# Mutating a minibinder against a NUDIX domain-containing protein

The target is a NUDIX domain-containing protein from Pseudomonadota: MEQRYKATNQAYWSVITLTAKEGKVARDKTATEARNPTHAGGVVFRLRGGAAEYLLVEATNDPAQWVLPKGHVEEGEEPRETAVREVHEETGVWARIVHDLGTATWPVDGAVVTTRFYLMQAAGAGLRKEKDRRHDWLKLNEAIAKASHVETRELLQAAEQRRLRGVGPVTGASAA

The starting design is a 73-residue minibinder: MSELLKYLKSLNPKDEEDKYIIFYIKNMIESEEFDFDLEDVRIIVKVFIKSANPEAKEDLEGVLKYVEKLLNQ

Co-folded model of the target and the binder:
């Protein structure tokens, strides 16, 4: 039952559910919590031959670990800006935000770490490619298999489900 | 968005980094594969500003101000 084992590699922390309802309904209720996460990142996809591939990066502190691109929210920065910046800084990829995937929160050393994740689509390479951080583009099943943490695997699954529903305009059609 | 594209075309970047960034933003707006909106542009311009050289930064700050004007009106 020692599932509270401190995850220096994040292997044992459970990610709180990424609910699809948070994308538009939680504006009033979770606005303060959602606007001040400590970290933000992205589930970035690209299309190759009509199939989606997802972006994973080698973890800075453990090169055997593969994680989503993410980083600390800087002073004066909103979480969505952090996600775009961190994806580009770590991989050279520019990605646009497609959908808000919600937040995950876990305790770390007596503090609470809240990370906001976005579904993002790769739009192009940046001005200069960084070669210091290894990264891979992987189909969903390969990304899930390579991902080191259950939270990452859950985010990849949620991202694919959201991507397949499309991100076109929410026309206000009576979605249940 | 067509107004923003006209504004971008009115710029005359001289530095190579500045030219590339403005070209990238124009392509982003003109893309038929992606439904970029003004908020997407605002975010990416702010990210470019954080690392841009001084000449690119000056043009990008002008672009940012214009995008924010359009979002508020």
């Amino acid at each position: 039952m020692e599932q509270r084992y401190k995850a220096t590699n994040q292997a044992y922390w459970s990610v709180i559910t990424l609910t699809a309802k948070e994308g538009k309904v939680a504006r009033d209720k979770t606005a303060t919590e959602a606007r001040n996460p400590t970290h933000a990142g992205g589930v970035v996809f690209r299309l190759r031959g009509g199939a989606a591939e997802y972006l994973l990066v080698e973890a800075t502190n453990d090169p055997a670990q593969w994680v989503l691109p993410k980083g600390h929210v800087e002073e004066g920065e909103e979480p969505r800006e952090t996600a775009v910046r961190e994806v580009h800084e770590e991989t050279g990829v520019w990605a646009r935000i497609v959908h808000d995937l919600g937040t995950a929160t876990w305790p770390v050393d007596g503090a609470v770490v809240t990370t906001r994740f976005y579904l993002m689509q790769a739009a192009g390479a940046g001005l200069r490619k960084e070669k210091d951080r290894r990264h891979d583009w992987l189909k969903l099943n390969e990304a899930i298999a390579k991902a080191s943490h259950v939270e990452t695997r859950e985010l990849l699954q949620a991202a694919e489900q959201r991507r397949l529903r499309g991100v076109g305009p929410v026309t206000g059609a009576s979605a249940a | 968005m067509s107004e923003l594209l006209k504004y971008l075309k009115s710029l005359n970047p001289k530095d190579e980094e500045d030219k590339y960034i403005i070209f990238y933003i124009k392509n982003m707006i003109e893309s038929e594969e992606f439904d970029f909106d003004l908020e997407d542009v605002r975010i990416i311009v702010k990210v470019f500003i954080k690392s841009a050289n001084p000449e690119a930064k000056e043009d990008l700050e002008g672009v940012l101000k214009y995008v924010e004007k359009l979002l508020n009106q």

The site on the target spans a helix carrying Arg80, Glu81, Val84 and Arg85, strands carrying Trp94 to Ile97 and Gln121 to Gly124, and loops that add Glu74, Glu77, Glu78 and Leu127. The binder meets it with its second and third helices and the loop between them. All structures and binding outcomes here are computed predictions, with nothing measured in the lab. Each mutant is built from and compared with the current lead, initially the starting design.

1. What happens when binder glutamate 39 changes to aspartate and arginine 42 to histidine? These third-helix residues form salt bridges with target Arg80 and Glu81, respectively. Predicted affinity holds about level, and the current lead stays. The binder shifts and neither new side chain keeps a steady contact, suggesting that these bridges are dispensable.

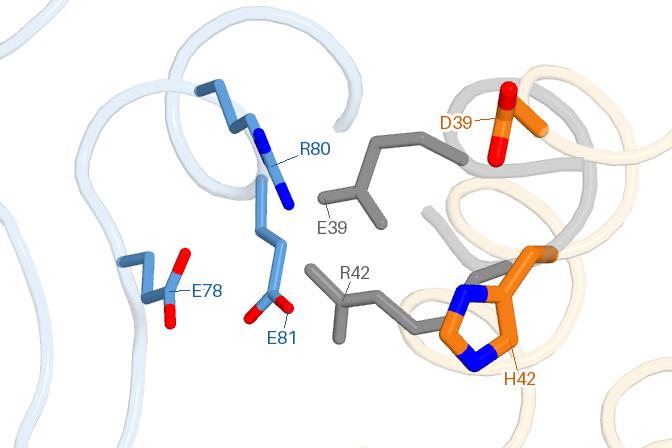
Arginine 42 to histidine and glutamate 39 to aspartate, with old side chains gray, new ones orange, and target Glu78, Arg80 and Glu81 blue. Only one of the repeated predictions is pictured each time, with dashes for its possible hydrogen bonds; the text counts only contacts that most of the models share.

2. What about phenylalanine 36 to tyrosine, isoleucine 44 to valine and lysine 46 to glutamate? Phe36, in the binder's loop, rests against target Arg96, while on the third helix Ile44 grazes target Val84 and Lys46 pairs with target Glu81. Predicted affinity falls sharply, and the mutant is dropped. It cannot be placed reliably on the target. Repulsion between Glu46 and target Glu81 is plausible, but no mutation is isolated.

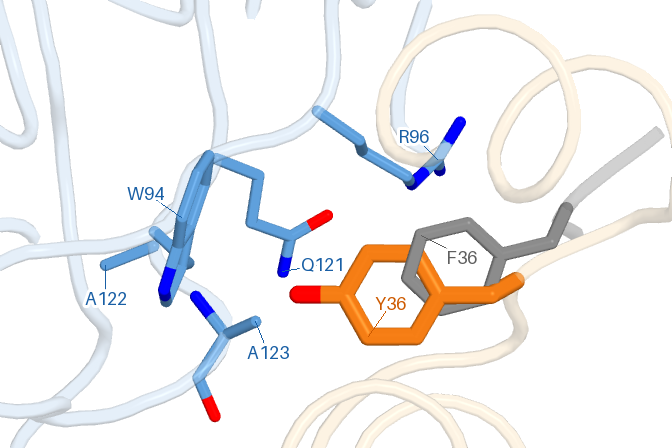
Phenylalanine 36 to tyrosine, with target Trp94, Arg96 and Gln121 to Ala123.

3. How do phenylalanine 36 to glutamine and lysine 50 to histidine fare? Binder Phe36 touches target Arg96, and third-helix Lys50 bridges to target Glu74 while lying against Arg85. The pair is computed to be unfavorable and is set aside. With no trustworthy bound arrangement, the contacts cannot say why.

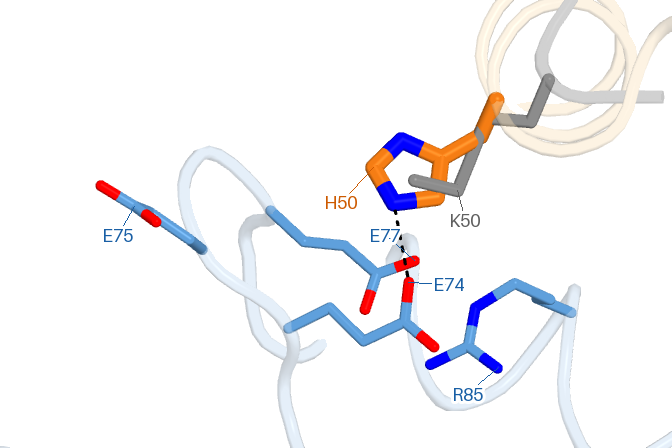
Lysine 50 to histidine, with target Glu74, Glu75, Glu77 and Arg85.

4. Does phenylalanine 34 to tyrosine make a difference? This binder loop residue leans on target Gln121. Predicted affinity is essentially unchanged, so Phe34 stays. Tyrosine keeps the same contact, apparently gaining little from its hydroxyl, while binder Glu39 loses its bridge to target Arg80.

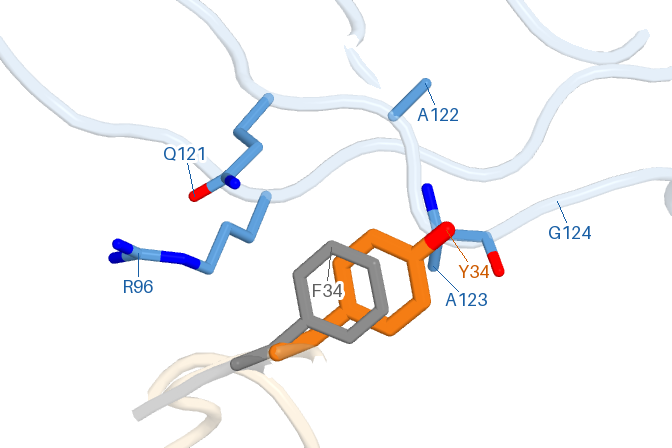
Phenylalanine 34 to tyrosine, with target Arg96 and Gln121 to Gly124.

5. What does tyrosine 24 to phenylalanine do? Tyr24, on the binder's second helix, sits against target Trp94. Predicted affinity rises, and this becomes the current lead. Phe24 keeps that contact, the binder shifts, and its Asp40 reaches target Arg96. A ring without the hydroxyl may settle more easily beside the largely nonpolar tryptophan.

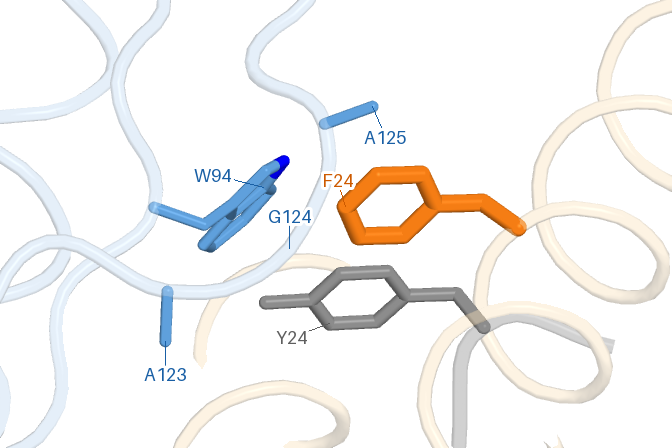
Tyrosine 24 to phenylalanine, with target Trp94 and Ala123 to Ala125.

6. What follows from isoleucine 22 to valine and isoleucine 44 to phenylalanine? Second-helix Ile22 has no lasting target contact, and Ile44 now touches target Trp94. The modelled interface improves, and both mutations carry forward. The binder shifts again, with Phe44 spanning target Val84, Trp94, Ala95 and Arg96. Val22 makes no steady contact, so the larger ring filling space between helix and strand is the likelier cause, though it is not tested alone.

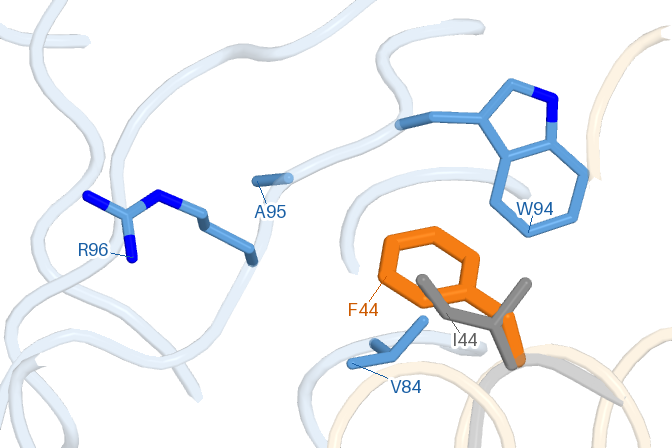
Isoleucine 44 to phenylalanine, with the old binder laid onto the new pose beside target Val84, Trp94, Ala95 and Arg96.

7. How about isoleucine 21 to asparagine, lysine 26 to isoleucine and phenylalanine 36 to isoleucine? The first two, on the second helix, have no steady target partner, while Phe36 lies against target Arg96 and Ala123. Predicted affinity increases greatly, making this the current lead. Asn21 only brushes target Trp94, Ile36 brushes Arg96, and Ile26 makes no lasting contact. Binder Tyr20 and Phe24 gain contacts with target Gly126 and Ala123, respectively, but these modest changes do not explain so large a gain.

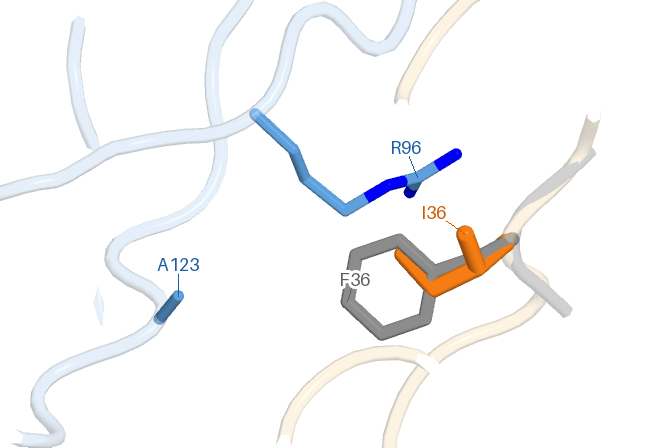
Phenylalanine 36 to isoleucine, with target Arg96 and Ala123.

8. What if phenylalanine 23 to glutamine accompanies phenylalanine 34 to tyrosine? Second-helix Phe23 has no stable target contact, whereas Phe34 now meets target Arg96, Gln121 and Ala123. Predicted affinity barely moves, and neither mutation is kept. Gln23 finds no partner, and Tyr34 retains the packing and adds a backbone hydrogen bond with target Arg96, to no evident net benefit.

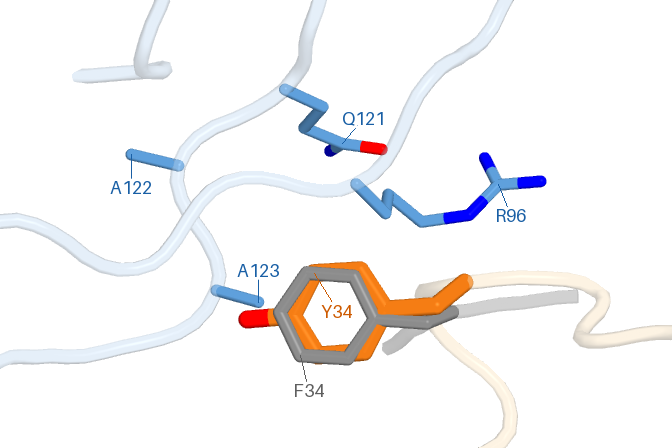
Phenylalanine 34 to tyrosine, with target Arg96 and Gln121 to Ala123.

9. And tyrosine 20 to alanine, methionine 28 to alanine and phenylalanine 34 to tyrosine? On the second helix, Tyr20 touches target Gly126 and Met28 has no steady partner, while Phe34 sits as before. The combination is computed to be favorable and becomes the current lead. Ala20 loses contact, Ala28 grazes target Ala123, and Tyr34 makes the backbone hydrogen bond with target Arg96. Binder Phe24 also reaches target Gly124, and Lys50 settles against target Arg85. Since Tyr34 brings no gain in earlier mutants, the smaller alanines may help the binder seat itself.

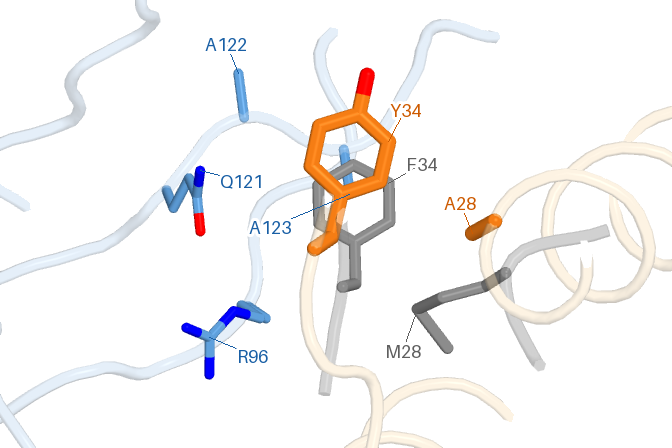
Phenylalanine 34 to tyrosine and methionine 28 to alanine, with target Arg96 and Gln121 to Ala123.

10. What does glutamate 39 to glutamine do alone? Binder Glu39 forms a salt bridge with target Arg80. Predicted affinity stays about the same, and Glu39 remains. The neutral amide loses the contact, again suggesting that this bridge contributes little.

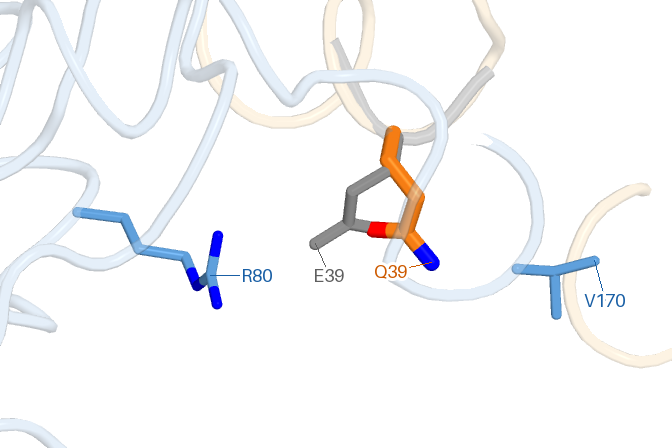
Glutamate 39 to glutamine, with target Arg80 and Val170.

11. What if glutamate 39 to glutamine comes with phenylalanine 44 to serine? Glu39 pairs with target Arg80, and Phe44 covers target Val84 and Trp94 to Arg96. The modelled interface deteriorates severely, so the current lead stands. Ser44 touches and hydrogen bonds to target Trp94 but loses the ring's other partners. Binder Phe24 leaves target Trp94 and Ala123, and the salt bridges from binder positions 39 and 40 disappear. Because Gln39 alone is neutral, losing the ring is the likely cause.

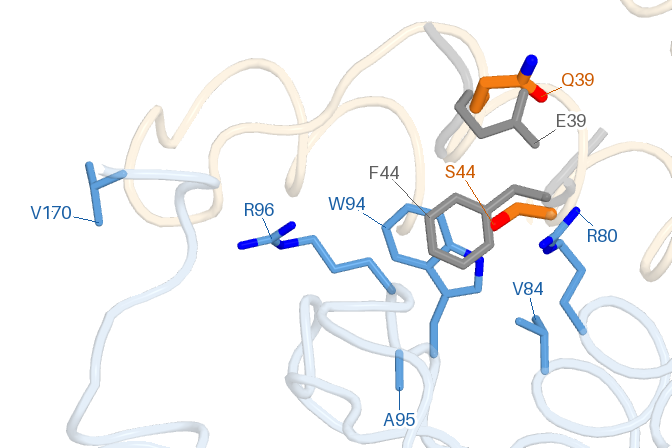
Phenylalanine 44 to serine and glutamate 39 to glutamine, with target Arg80, Val84 and Trp94 to Arg96.

12. How do glutamate 39 to alanine, arginine 42 to histidine and phenylalanine 44 to histidine fare? Glu39 and Arg42 bridge to target Arg80 and Glu78, respectively, and Phe44 occupies the patch around target Trp94. Predicted affinity decreases steeply, and the mutant is discarded. Both bridges go, as does that between binder Asp40 and target Arg96. His44 keeps most of the packing and hydrogen bonds to the backbone of target Ala95. A smaller, more polar ring probably suits this patch poorly, although the other mutations may contribute.

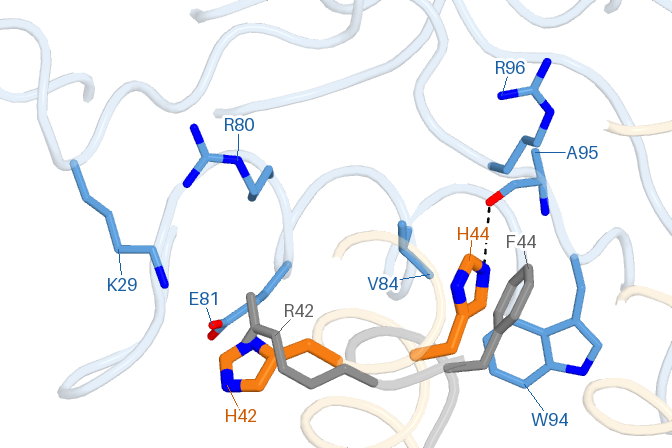
Phenylalanine 44 to histidine and arginine 42 to histidine, with target Arg80, Glu81, Val84 and Trp94 to Arg96.

13. What comes of phenylalanine 44 to isoleucine and valine 47 to arginine? Both binder residues touch target Val84 and Trp94, and Val47, a helical turn along, also meets Glu81 and Arg85. The pair is computed to be strongly unfavorable and is not kept. No dependable pose emerges. Isoleucine presumably covers less surface, and arginine may crowd the site or repel target Arg85.

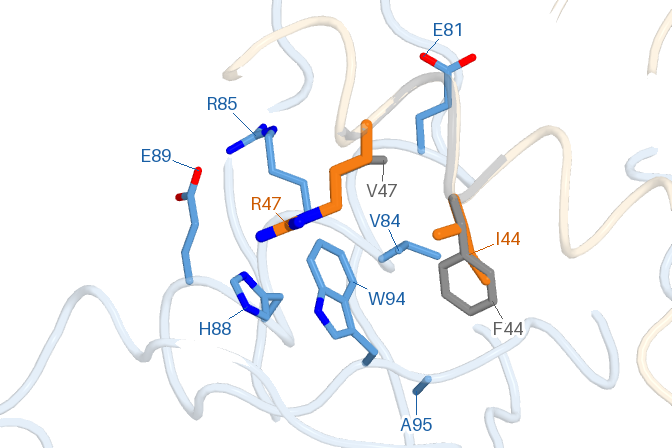
Valine 47 to arginine and phenylalanine 44 to isoleucine, laid onto the earlier design's pose beside target Glu81, Val84, Arg85 and Trp94.

14. What about glutamate 17 to glutamine, isoleucine 43 to arginine and phenylalanine 44 to valine? Second-helix Glu17 skims target Leu127, Ile43 nestles against target Arg80, Glu81 and Val84, and Phe44 covers the adjoining patch. Predicted affinity falls far, leaving the current lead in place. The binder's placement is uncertain, but losing the ring and putting a positive charge near target Arg80 could both hurt.

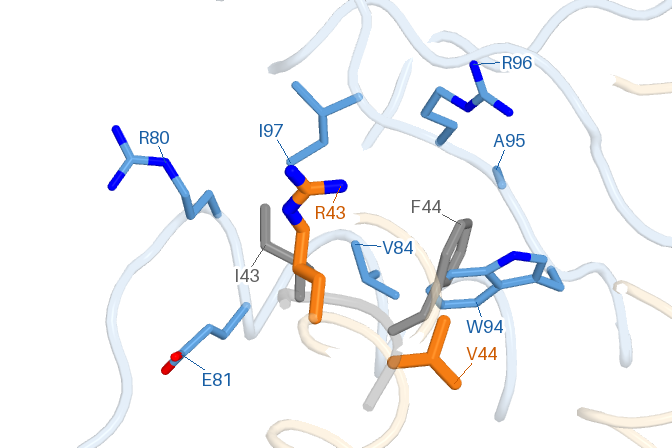
Phenylalanine 44 to valine and isoleucine 43 to arginine, with target Arg80, Glu81, Val84 and Trp94 to Ile97.

15. What happens with arginine 42 to lysine, isoleucine 43 to threonine and phenylalanine 48 to methionine? On the third helix, Arg42 pairs with target Glu78, Ile43 lies along the target helix, and Phe48 touches target Trp94. Predicted affinity decreases, and none is retained. Met48 keeps its contact, but Lys42 has no steady partner, and both Thr43 and Glu39 lose target Arg80. Reduced nonpolar packing may be responsible, though the effects cannot be separated.

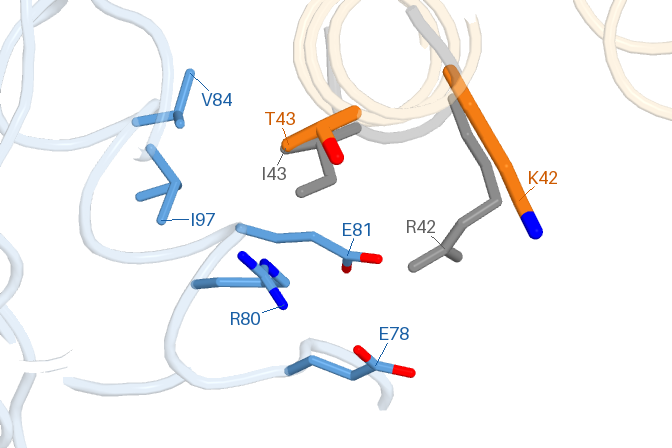
Isoleucine 43 to threonine and arginine 42 to lysine, with target Glu78, Arg80, Glu81, Val84 and Ile97.

The best design is mutant 9, which also carries the mutations of mutants 5, 6 and 7 and has far higher predicted affinity than the start: MSELLKYLKSLNPKDEEDKANVFFIINAIESEEYDIDLEDVRIFVKVFIKSANPEAKEDLEGVLKYVEKLLNQ

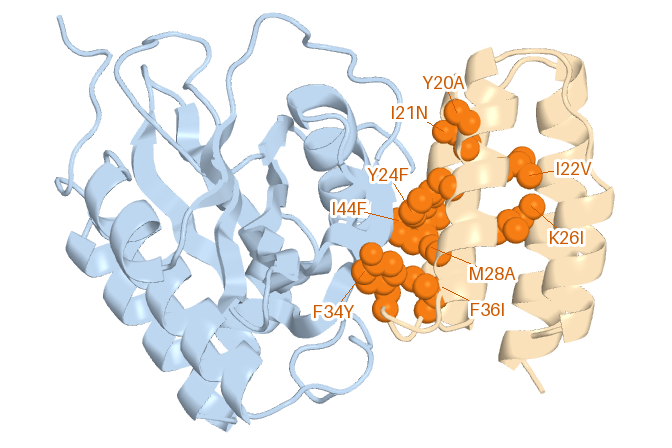
The final complex, with the target pale blue, the binder pale orange and side chains that differ from the start as orange spheres.

The predictions favor a nonpolar binder surface over target Val84 and Trp94. At its center is Phe44, and every mutant that replaces it with something smaller or more polar fares far worse, even with a new hydrogen bond. Around it sit aliphatic Ile43 and Val47 against the target helix, and aromatic Phe24 and Phe48 against target Trp94, with phenylalanine preferred over tyrosine at 24. In the binder's loop, either ring serves at 34, and 36 need not be aromatic.

At the edges, the modelled interface pairs binder Asp40 with target Arg96, Lys46 with target Glu81, and Lys50 with target Glu74 and Glu77. None of these is tested alone, whereas the bridge from binder Glu39 appears optional. On the evidence of combined mutations, the predictions also argue against arginine at 43 or 47, threonine at 43 and glutamate at 46.